Reshaping an antibody interface against a staphylococcal helix-turn-helix regulator

The starting design was an antibody Fv that sat across the helices and connecting loops of a helix-turn-helix transcriptional regulator from Staphylococcus. All structures and binding effects described here were computed, not measured.

Target: MKKGNKNFKLSNIRERNGFTQQKTADLLHITKQTYNSKENGHTDFTSTEMIKIAKTFNESLDTLFWEEKDNENVKRVV

Starting design: VH: QVQLVQSGAEVKKPGASVKVSCKASGYTFTNSAINWVRQAPGQGLEWMGEILPKSGVTYYDEKFQGRVTMTRDTSISTAYMELSRLRSDDTAVYYCARRYYSGGGSAEYWGQGTTVTVSS VL: DIQMTQSPSFLSASVGDRVTITCRASQSVDNMLAWYQQKPEKAPKRLIYKASTLDSGVPSRFSGSGSGTEFTLTISSLQPEDFATYYCQQSDSLPETFGQGTKLEIK

A model of the two together, with the target as the first chain:
């Protein structure tokens, strides 16, 4: 494992709606393991996947997937 | 206090439709999924489907696909389940239930149930 | 679909007995398993979620255990108000599924 930052905004919104990673993976037509990797920041969601998630939960892409790049880019890079 | 209050009992003839309402109070309606579960007399619980009230997205068990429609009206915090082309084996108590908590969302709060009787 | 099989389907016991009900899933549901109690003409009441977490206000004589495919609900000392039907439910995968139920009656 080289890197990963868990997407806590996504996981919190998913859990609030009663969705397991398995259910969410089913919506995206990917495996639970693949979904877990994406939610934990080891691999990226595709744009299609991000849009599907946003529509399913009726949340903006910014709420779900925004990173603080313009804040001196202090995001971790692996 | 969280409450789910369902519409009253219905008697229907085969071939008709029924629409059951579930009015929520005591929480932010759009934050939690609503499940619909039915129970035929003397039988176990049967999951029918769910609706996410914020988006309106639904998922139905395939045995009801094509006959069930789940909707909601967020302005009155009410979910609806409509079952069409009724037959006698649709006689059951129909429950709405709120899936609120993280970890897979088993239902913490249930409506009182709505008895639907389908008879000639 | 994930099949949930409860055993036994019917159980007769006396007040004070220790009672164990088992739920088996046809494939892993991790810990996304809940137990419900239902009394006649009442809505189900959740007792346990995430396999082993006791719901608020549920007496401590109820406990749950297991993960993956095998789960157990235990009542350590049966009380008169515990005579009911008990259901397990998996909520890991869609469609969600219930066990067929276990009717617990007084001996």
């Amino acid at each position: 494992m080289k890197k990963g930052n868990k997407n806590f905004k996504l996981s919190n919104i998913r859990e609030r709606n009663g969705f397991t990673q398995q259910k969410t993976a089913d919506l995206l037509h990917i495996t639970k393991q693949t979904y877990n990797s994406k939610e934990n920041g080891h691999t990226d969601f595709t744009s299609t996947e991000m849009i599907k998630i946003a529509k399913t939960f009726n949340e903006s892409l910014d709420t779900l997937f925004w990173e603080e790049k313009d804040n001196e880019n202090v995001k971790r890079v692996v | 206090q969280v409450q789910l209050v369902q519409s009253g009992a219905e008697v229907k003839k085969p071939g008709a439709s029924v629409k059951v309402s579930c009015k929520a109070s005591g929480y932010t309606f759009t934050n939690s999924a609503i499940n619909w579960v039915r129970q035929a007399p003397g039988q176990g619980l049967e999951w029918m489907g769910e609706i996410l009230p914020k988006s309106g997205v639904t998922y139905y068990d395939e045995k009801f696909q094509g006959r069930v429609t789940m909707t909601r009206d967020t302005s009155i915090s009410t979910a609806y389940m409509e079952l069409s082309r009724l037959r006698s084996d649709d006689t059951a108590v129909y429950y709405c239930a709120r899936r609120y908590y993280s970890g897979g969302g088993s239902a913490e709060y249930w409506g009182q149930g709505t008895t639907v009787t389908v008879s000639s | 679909d994930i099949q949930m099989t409860q055993s036994p389907s019917f159980l007769s016991a006396s007040v004070g007995d220790r009672v164990t009900i088992t739920c088996r899933a046809s494939q892993s549901v991790d810990n996304m398993l809940a137990w419900y109690q239902q009394k006649p003409e009442k809505a189900p009441k959740r007792l346990i979620y995430k396999a082993s977490t006791l719901d608020s206000g549920v007496p401590s004589r109820f406990s749950g255990s297991g993960s993956g495919t095998e789960f157990t609900l235990t009542i350590s000392s049966l009380q008169p108000e515990d005579f009911a039907t008990y259901y397990c439910q998996q909520s890991d995968s869609l469609p969600e599924t219930f066990g067929q139920g276990t009717k617990l009656e007084i001996k």

Numbering runs sequentially along each chain rather than following an antibody scheme. Binder residues are marked VH or VL, and unmarked residues belong to the target.

VH Leu52 lay against the target's Asn17, Phe19, Thr56 and Phe57, with VH Ser55 and VH Val57 also meeting Thr56 and VH Lys54 reaching Asn58 and Glu59. The light chain covered Thr20, Gln22 and Lys23, and formed salt bridges from VL Asp30 to Lys32 and from VL Glu96 to Lys23. This design was the first running best.

The first variant, VL Asp30Tyr, replaced the aspartate paired with the target's Lys32. The modelled interface was much less stable after the swap. No reliable pose emerged, but tyrosine is bulky and neutral, so the loss of charge pairing is a likely cause.

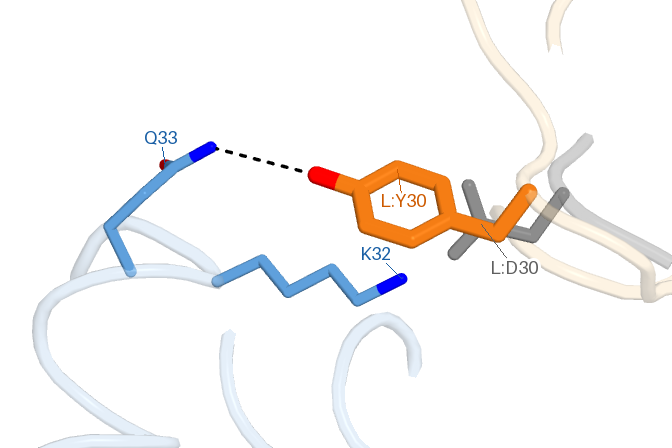
VL Asp30Tyr near target Lys32 and Gln33, with the old side chain gray, the new one orange and target residues blue. These views use one predicted model apiece and draw its polar contacts as dashes; the text goes by what most predictions agree on, which may be fewer bonds.

The next variant combined VH Ser102Tyr/Gly104Ile with VL Asp30Glu/Ser93Thr. VH Ser102 had no lasting contact, VH Gly104 grazed Thr20, VL Asp30 paired with Lys32, and VL Ser93 brushed Gln22 and Lys23. Predicted binding was weaker than in the running best. The complex could not be placed with confidence, leaving the cause open, although keeping a negative charge at VL 30 was not enough to protect this combination.

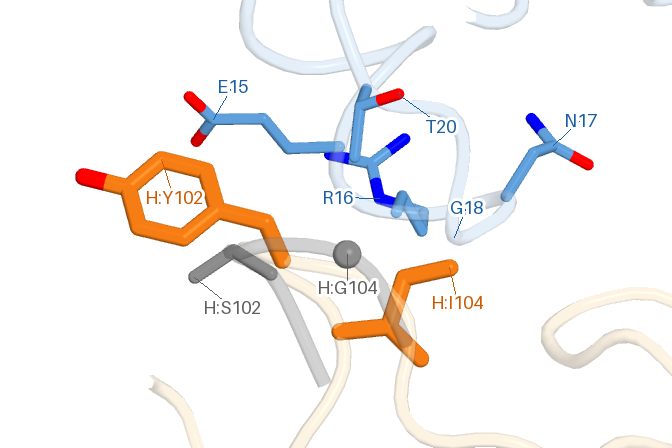
VH Ser102Tyr/Gly104Ile laid onto the earlier design's pose, near target Arg16, Asn17, Gly18 and Thr20.

VH Arg99Val came with VL Asp30Phe/Ser93Pro/Leu94Phe. VH Arg99 had rested on Gly18 near Lys23, VL Leu94 lay against Lys23, VL Ser93 skimmed Gln22 and Lys23, and VL Asp30 held Lys32. According to the prediction, this variant bound far worse than the running best. Its geometry was uncertain. An aromatic ring again displaced the acid at VL 30, but any of the swaps could have contributed.

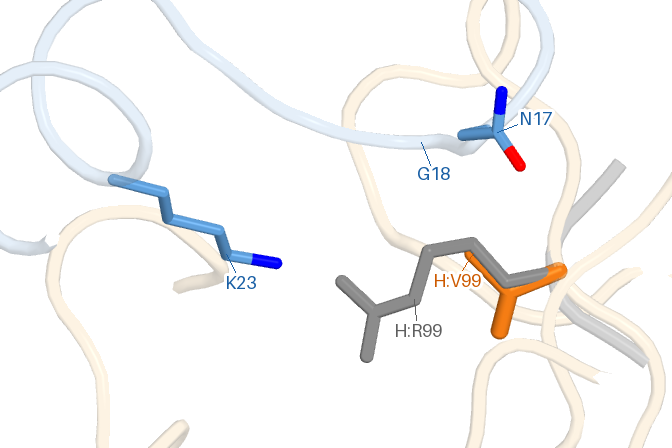
VH Arg99Val laid onto the earlier design's pose, near target Asn17, Gly18 and Lys23.

VH Glu50Lys/Gly104Leu and VL Asp30Asn altered the light contacts of VH Glu50 with Phe19 and Lys23 and of VH Gly104 with Thr20, along with the salt bridge to Lys32. With these swaps in the sequence, expected affinity was much lower. There was no dependable structure to inspect, but removing acids and adding a lysine plausibly suited this lysine-bearing surface poorly.

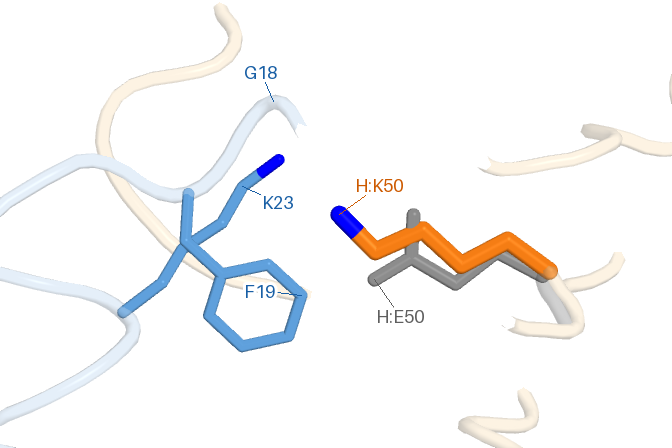
VH Glu50Lys laid onto the earlier design's pose, near target Gly18, Phe19 and Lys23.

VL Met32Glu changed a methionine that leaned on the target's Thr20. The result was predicted to be a tighter binder and became the running best. The glutamate still leaned on Thr20, while VH Arg99 lost its contact with Gly18. These contacts do not explain the gain, though extra negative charge may have complemented the target's lysines.

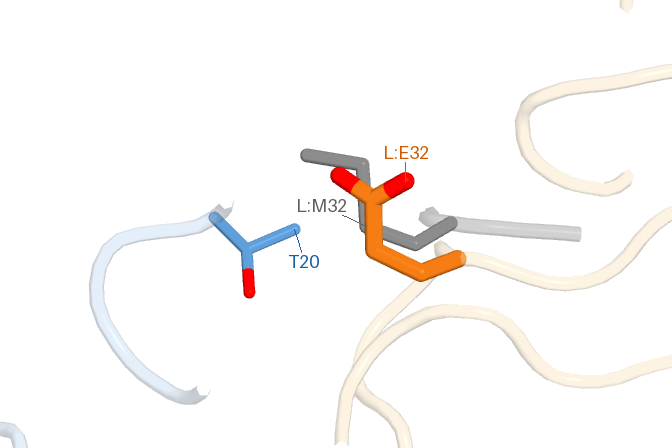
VL Met32Glu beside target Thr20.

VL Leu94Ile exchanged the leucine lying against Lys23 for its isomer. Swapped into the running best, it severely impaired computed binding. No trustworthy pose was found. Isoleucine branches closer to the backbone than leucine, which may have been awkward for the loop in this design.

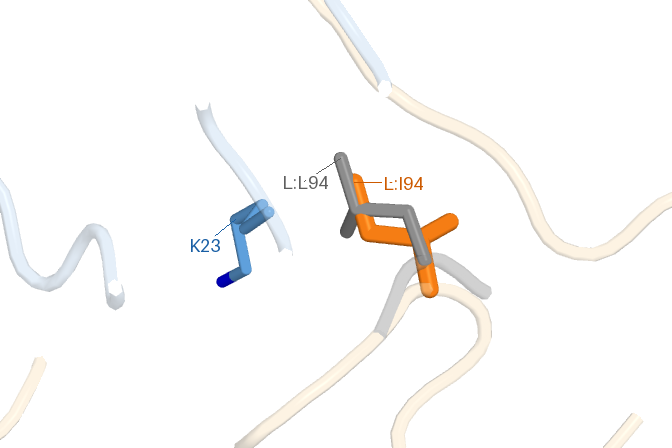
VL Leu94Ile beside target Lys23.

Another variant joined VL Leu94Ile to VH Ser102Arg/Gly104Ser. The leucine contacted Lys23, while neither VH residue had a persistent partner. The interface was predicted to be much less stable, and its arrangement remained unresolved. These VH swaps evidently did not compensate for the isoleucine.

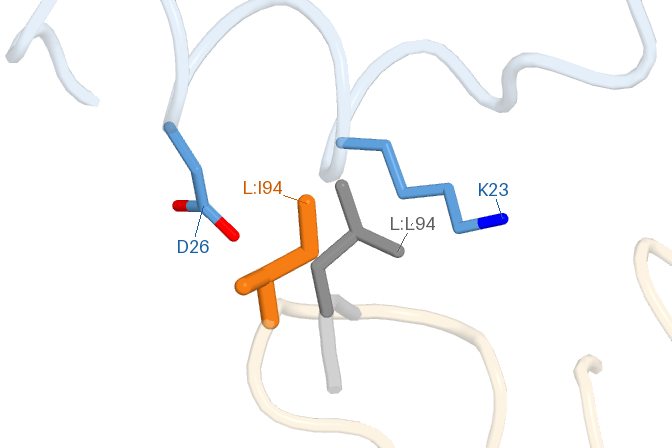
VL Leu94Ile with target Lys23 and Asp26.

VH Pro53Ile/Thr58Ala/Ser102Arg was then combined with VL Leu94Ile. Of the old residues, only the leucine steadily touched the target, at Lys23. In this variant, modelled binding was far stronger than in the running best, and all four swaps were carried forward.

VL Ile94 now lay against both Lys23 and Asp26, and its backbone hydrogen-bonded to Asp26, as did VL Ser93. VH Arg99 gained a hydrogen bond to the Asn17 backbone, and VH Tyr101 met Arg16. Meanwhile, VH Leu52 left Phe57, and VH Lys54 gave up its bonds to Asn58 and Glu59. The new VH residues made no lasting contacts, so they may have acted indirectly, perhaps by reshaping the loop that had held the proline. Since the isoleucine had fared badly alone, the gain belongs to the combination.

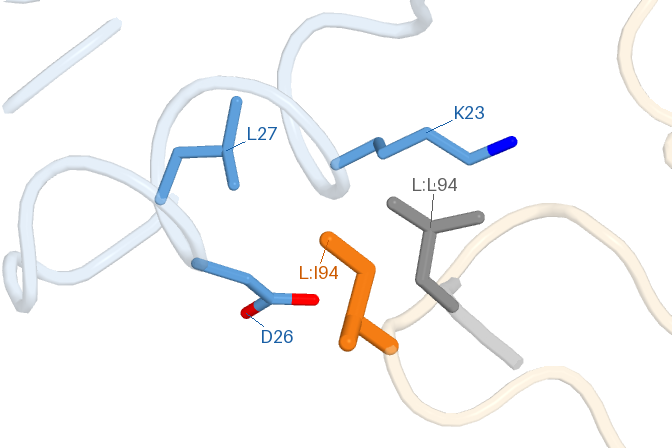
VL Leu94Ile with target Lys23, Asp26 and Leu27.

VH Leu52Met/Gly104Gln was paired with VL Asp92Asn/Ile94Arg. VH Leu52 had covered Phe19 and Thr56, and VH Gly104 grazed Gly18. VL Asp92 hydrogen-bonded to Thr20 and the Lys23 backbone and touched Gln22, while VL Ile94 engaged Lys23 and Asp26. The prediction had this variant binding far worse than the running best.

The pose shifted. VH Met52 met Asn17 and Phe19, but Thr56 lost its contacts with VH 52, 55 and 57, and VH Gln104 found no partner. VL Asn92 kept only its backbone hydrogen bond to Thr20. VL Arg94 reached Phe19, left Asp26 and put a positive charge beside Lys23. Repulsion and lost hydrogen bonds probably both mattered.

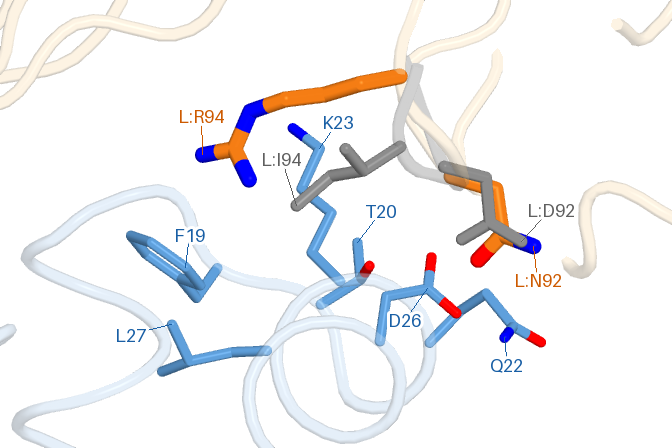
VL Asp92Asn/Ile94Arg among target Phe19, Thr20, Gln22, Lys23 and Asp26.

VH Ala33Gly/Tyr101Leu came with VL Glu96Ser. The alanine had no regular contact, the tyrosine rested on Arg16, and the glutamate formed a salt bridge with Lys23. Once these swaps were in place, predicted affinity was higher, and the variant became the running best. VH Leu101 settled against Asn17 and made a main-chain hydrogen bond with Gly18, while VH Arg102 came to lie on Arg16. Neither VH Gly33 nor VL Ser96 steadily touched the target. A closer fit of the VH loop may have outweighed the lost salt bridge, though no swap was tested alone.

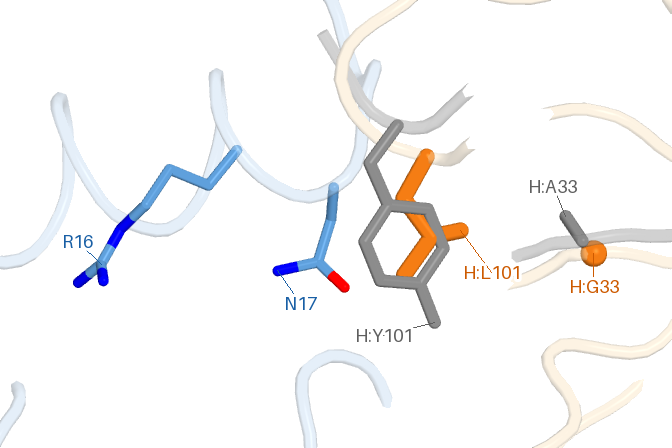
VH Ala33Gly/Tyr101Leu with target Arg16 and Asn17.

VL Ser93Thr added a methyl group to a residue that hydrogen-bonded to Asp26. The resulting binder was computed to be about as tight as the running best, and the swap was not kept. The threonine touched Gln22 instead, and the backbone hydrogen bond from VL Ser91 to Lys23 disappeared. Either those bonds contributed little or the new packing offset their loss.

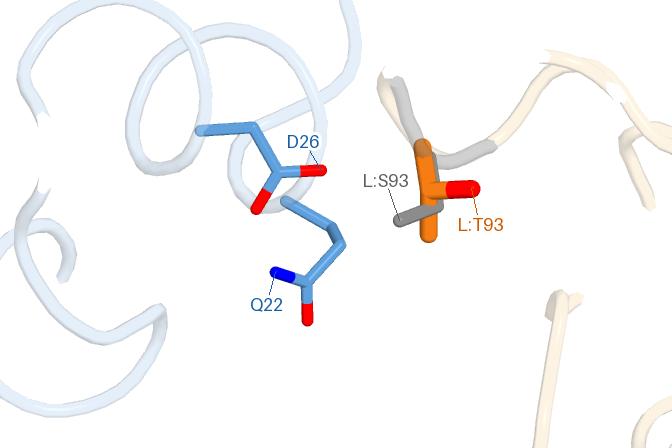
VL Ser93Thr with target Gln22 and Asp26.

VH Tyr59Phe/Leu101Ile was tried with VL Ser93Arg. The tyrosine lay on Phe19 and Leu27, the leucine engaged Asn17 and Gly18, and the serine bonded to Asp26. Introduced into the running best, these swaps impaired predicted binding.

VH Phe59 added Thr56 to its contacts, and VL Arg93 touched Gln22 and formed a salt bridge with Asp26. VH Leu52 regained Phe57 and VH Lys54 its earlier bonds, although VH Val57 left Thr56. VH Ile101 moved to Arg16, losing Asn17 and the Gly18 hydrogen bond. That loss may have been decisive, but with so much gained, the contacts give no clear explanation.

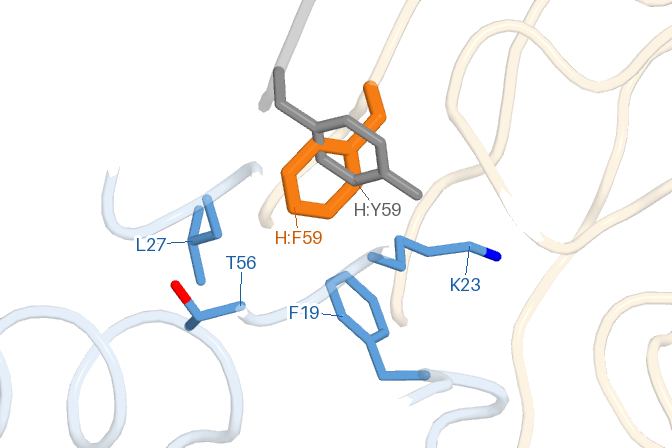
VH Tyr59Phe among target Phe19, Lys23, Leu27 and Thr56.

VH Leu101Val with VL Asp92Leu/Ser93Asn changed the leucine on Asn17 and Gly18, the aspartate on Thr20, Gln22 and Lys23, and the serine on Asp26. The computed interface was much less stable afterward. VH Val101 shifted to Arg16, as isoleucine had, suggesting that branching near the backbone fitted poorly there. VL Leu92 still touched Thr20 and Gln22 but lost the side-chain hydrogen bond to Thr20 and the main-chain bond with Lys23. VL Asn93 made only glancing contact, VL Ser91 released Lys23, and VH Tyr59 left Leu27. The thinner polar network probably contributed.

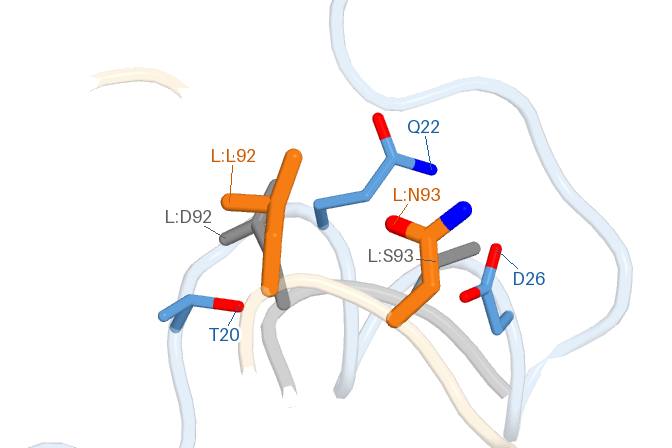
VL Asp92Leu/Ser93Asn with target Thr20, Gln22 and Asp26.

VH Arg102Gly removed a side chain that lay against the target's Arg16, positive charge beside positive charge. Modelled binding was about as strong as in the running best, which kept its arginine. The glycine only brushed Arg16, so lost packing and relieved repulsion may have cancelled out.

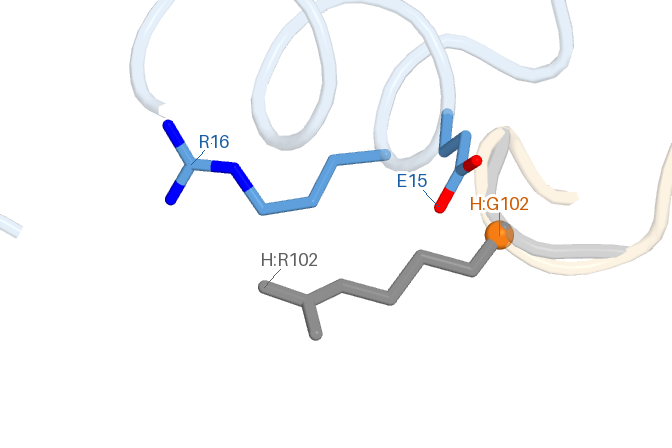
VH Arg102Gly with target Glu15 and Arg16.

VH Lys54Ile/Gly104Ser/Ala107Pro replaced a lysine that skimmed Asn58, a glycine that grazed Gly18 and an alanine with no steady partner. According to the prediction, this variant bound much like the running best, and it was not adopted. VH Ile54 rested on Asn58, while the other new residues made no lasting contact, consistent with these positions being peripheral.

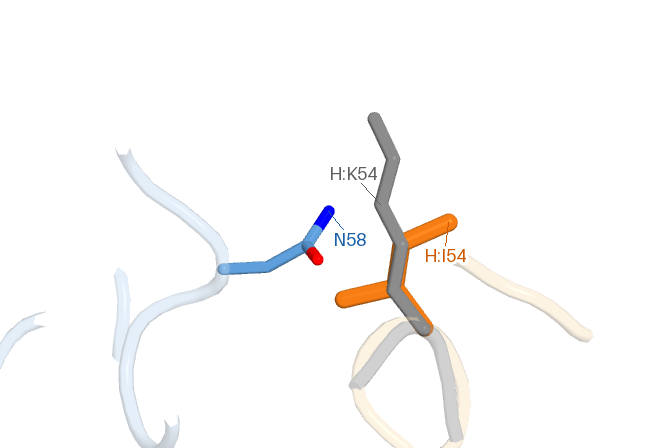
VH Lys54Ile beside target Asn58.

VH Leu52Ser/Arg102His was combined with VL Asp92Gln. The leucine had covered Phe19 and Thr56, the arginine met Arg16, and the aspartate engaged Thr20, Gln22 and Lys23. With these swaps present, expected affinity was far lower. The pose was too uncertain to assign contacts, but serine offers little hydrophobic surface, and the longer, neutral glutamine may not have reproduced the aspartate's hydrogen bonds.

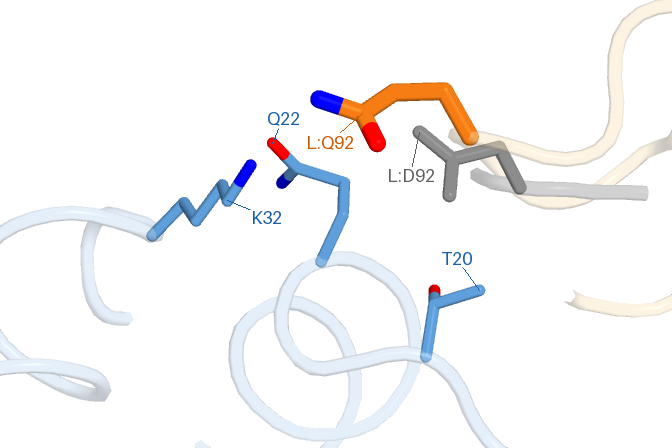
VL Asp92Gln with target Thr20, Gln22 and Lys32.

The best design overall carried VH Ala33Gly/Pro53Ile/Thr58Ala/Tyr101Leu/Ser102Arg and VL Met32Glu/Leu94Ile/Glu96Ser. It was predicted to bind far better than the starting design, with a confidently modelled interface.

Final design: VH: QVQLVQSGAEVKKPGASVKVSCKASGYTFTNSGINWVRQAPGQGLEWMGEILIKSGVAYYDEKFQGRVTMTRDTSISTAYMELSRLRSDDTAVYYCARRYLRGGGSAEYWGQGTTVTVSS VL: DIQMTQSPSFLSASVGDRVTITCRASQSVDNELAWYQQKPEKAPKRLIYKASTLDSGVPSRFSGSGSGTEFTLTISSLQPEDFATYYCQQSDSIPSTFGQGTKLEIK

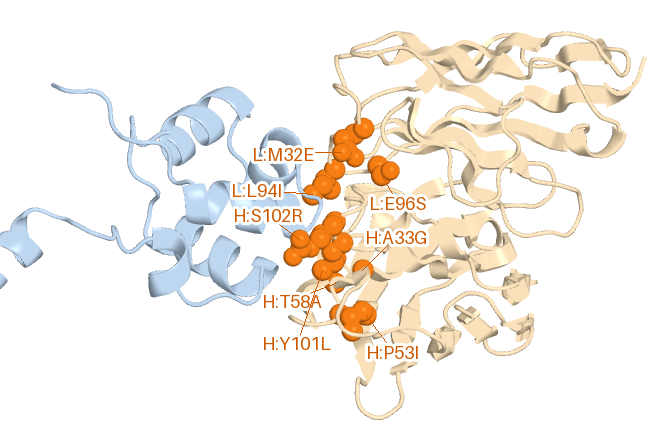
The whole final complex, with the target pale blue, the binder pale orange and side chains that differ from the start as orange spheres.

Against this target, the predictions favor acidic residues on the light chain: aspartate at VL 30 for Lys32, glutamate at VL 32 beside Thr20, and aspartate at VL 92 for hydrogen bonds to Thr20 and the Lys23 backbone. A small hydroxyl side chain, serine or threonine, suits VL 93. Isoleucine at VL 94 fits against Lys23 and Asp26, but was favored only in combination with VH Pro53Ile/Thr58Ala/Ser102Arg.

On the heavy chain, they favor hydrophobic cover for Phe19, Leu27 and Thr56 from VH Leu52, VH Val57 and VH Tyr59. Hydrogen bonds to the target's backbone come from VH Ser55, VH Arg99 and the main chain of VH Leu101, while VH 54 and VH 102 appear more tolerant of change.

The predictions argue against replacing the aspartates at VL 30 and VL 92, adding positive charge near Lys23, giving up leucine at VH 52, or putting valine or isoleucine at VH 101. Most of these cautions rest on swaps made together, so each is best rechecked in the design that will carry it.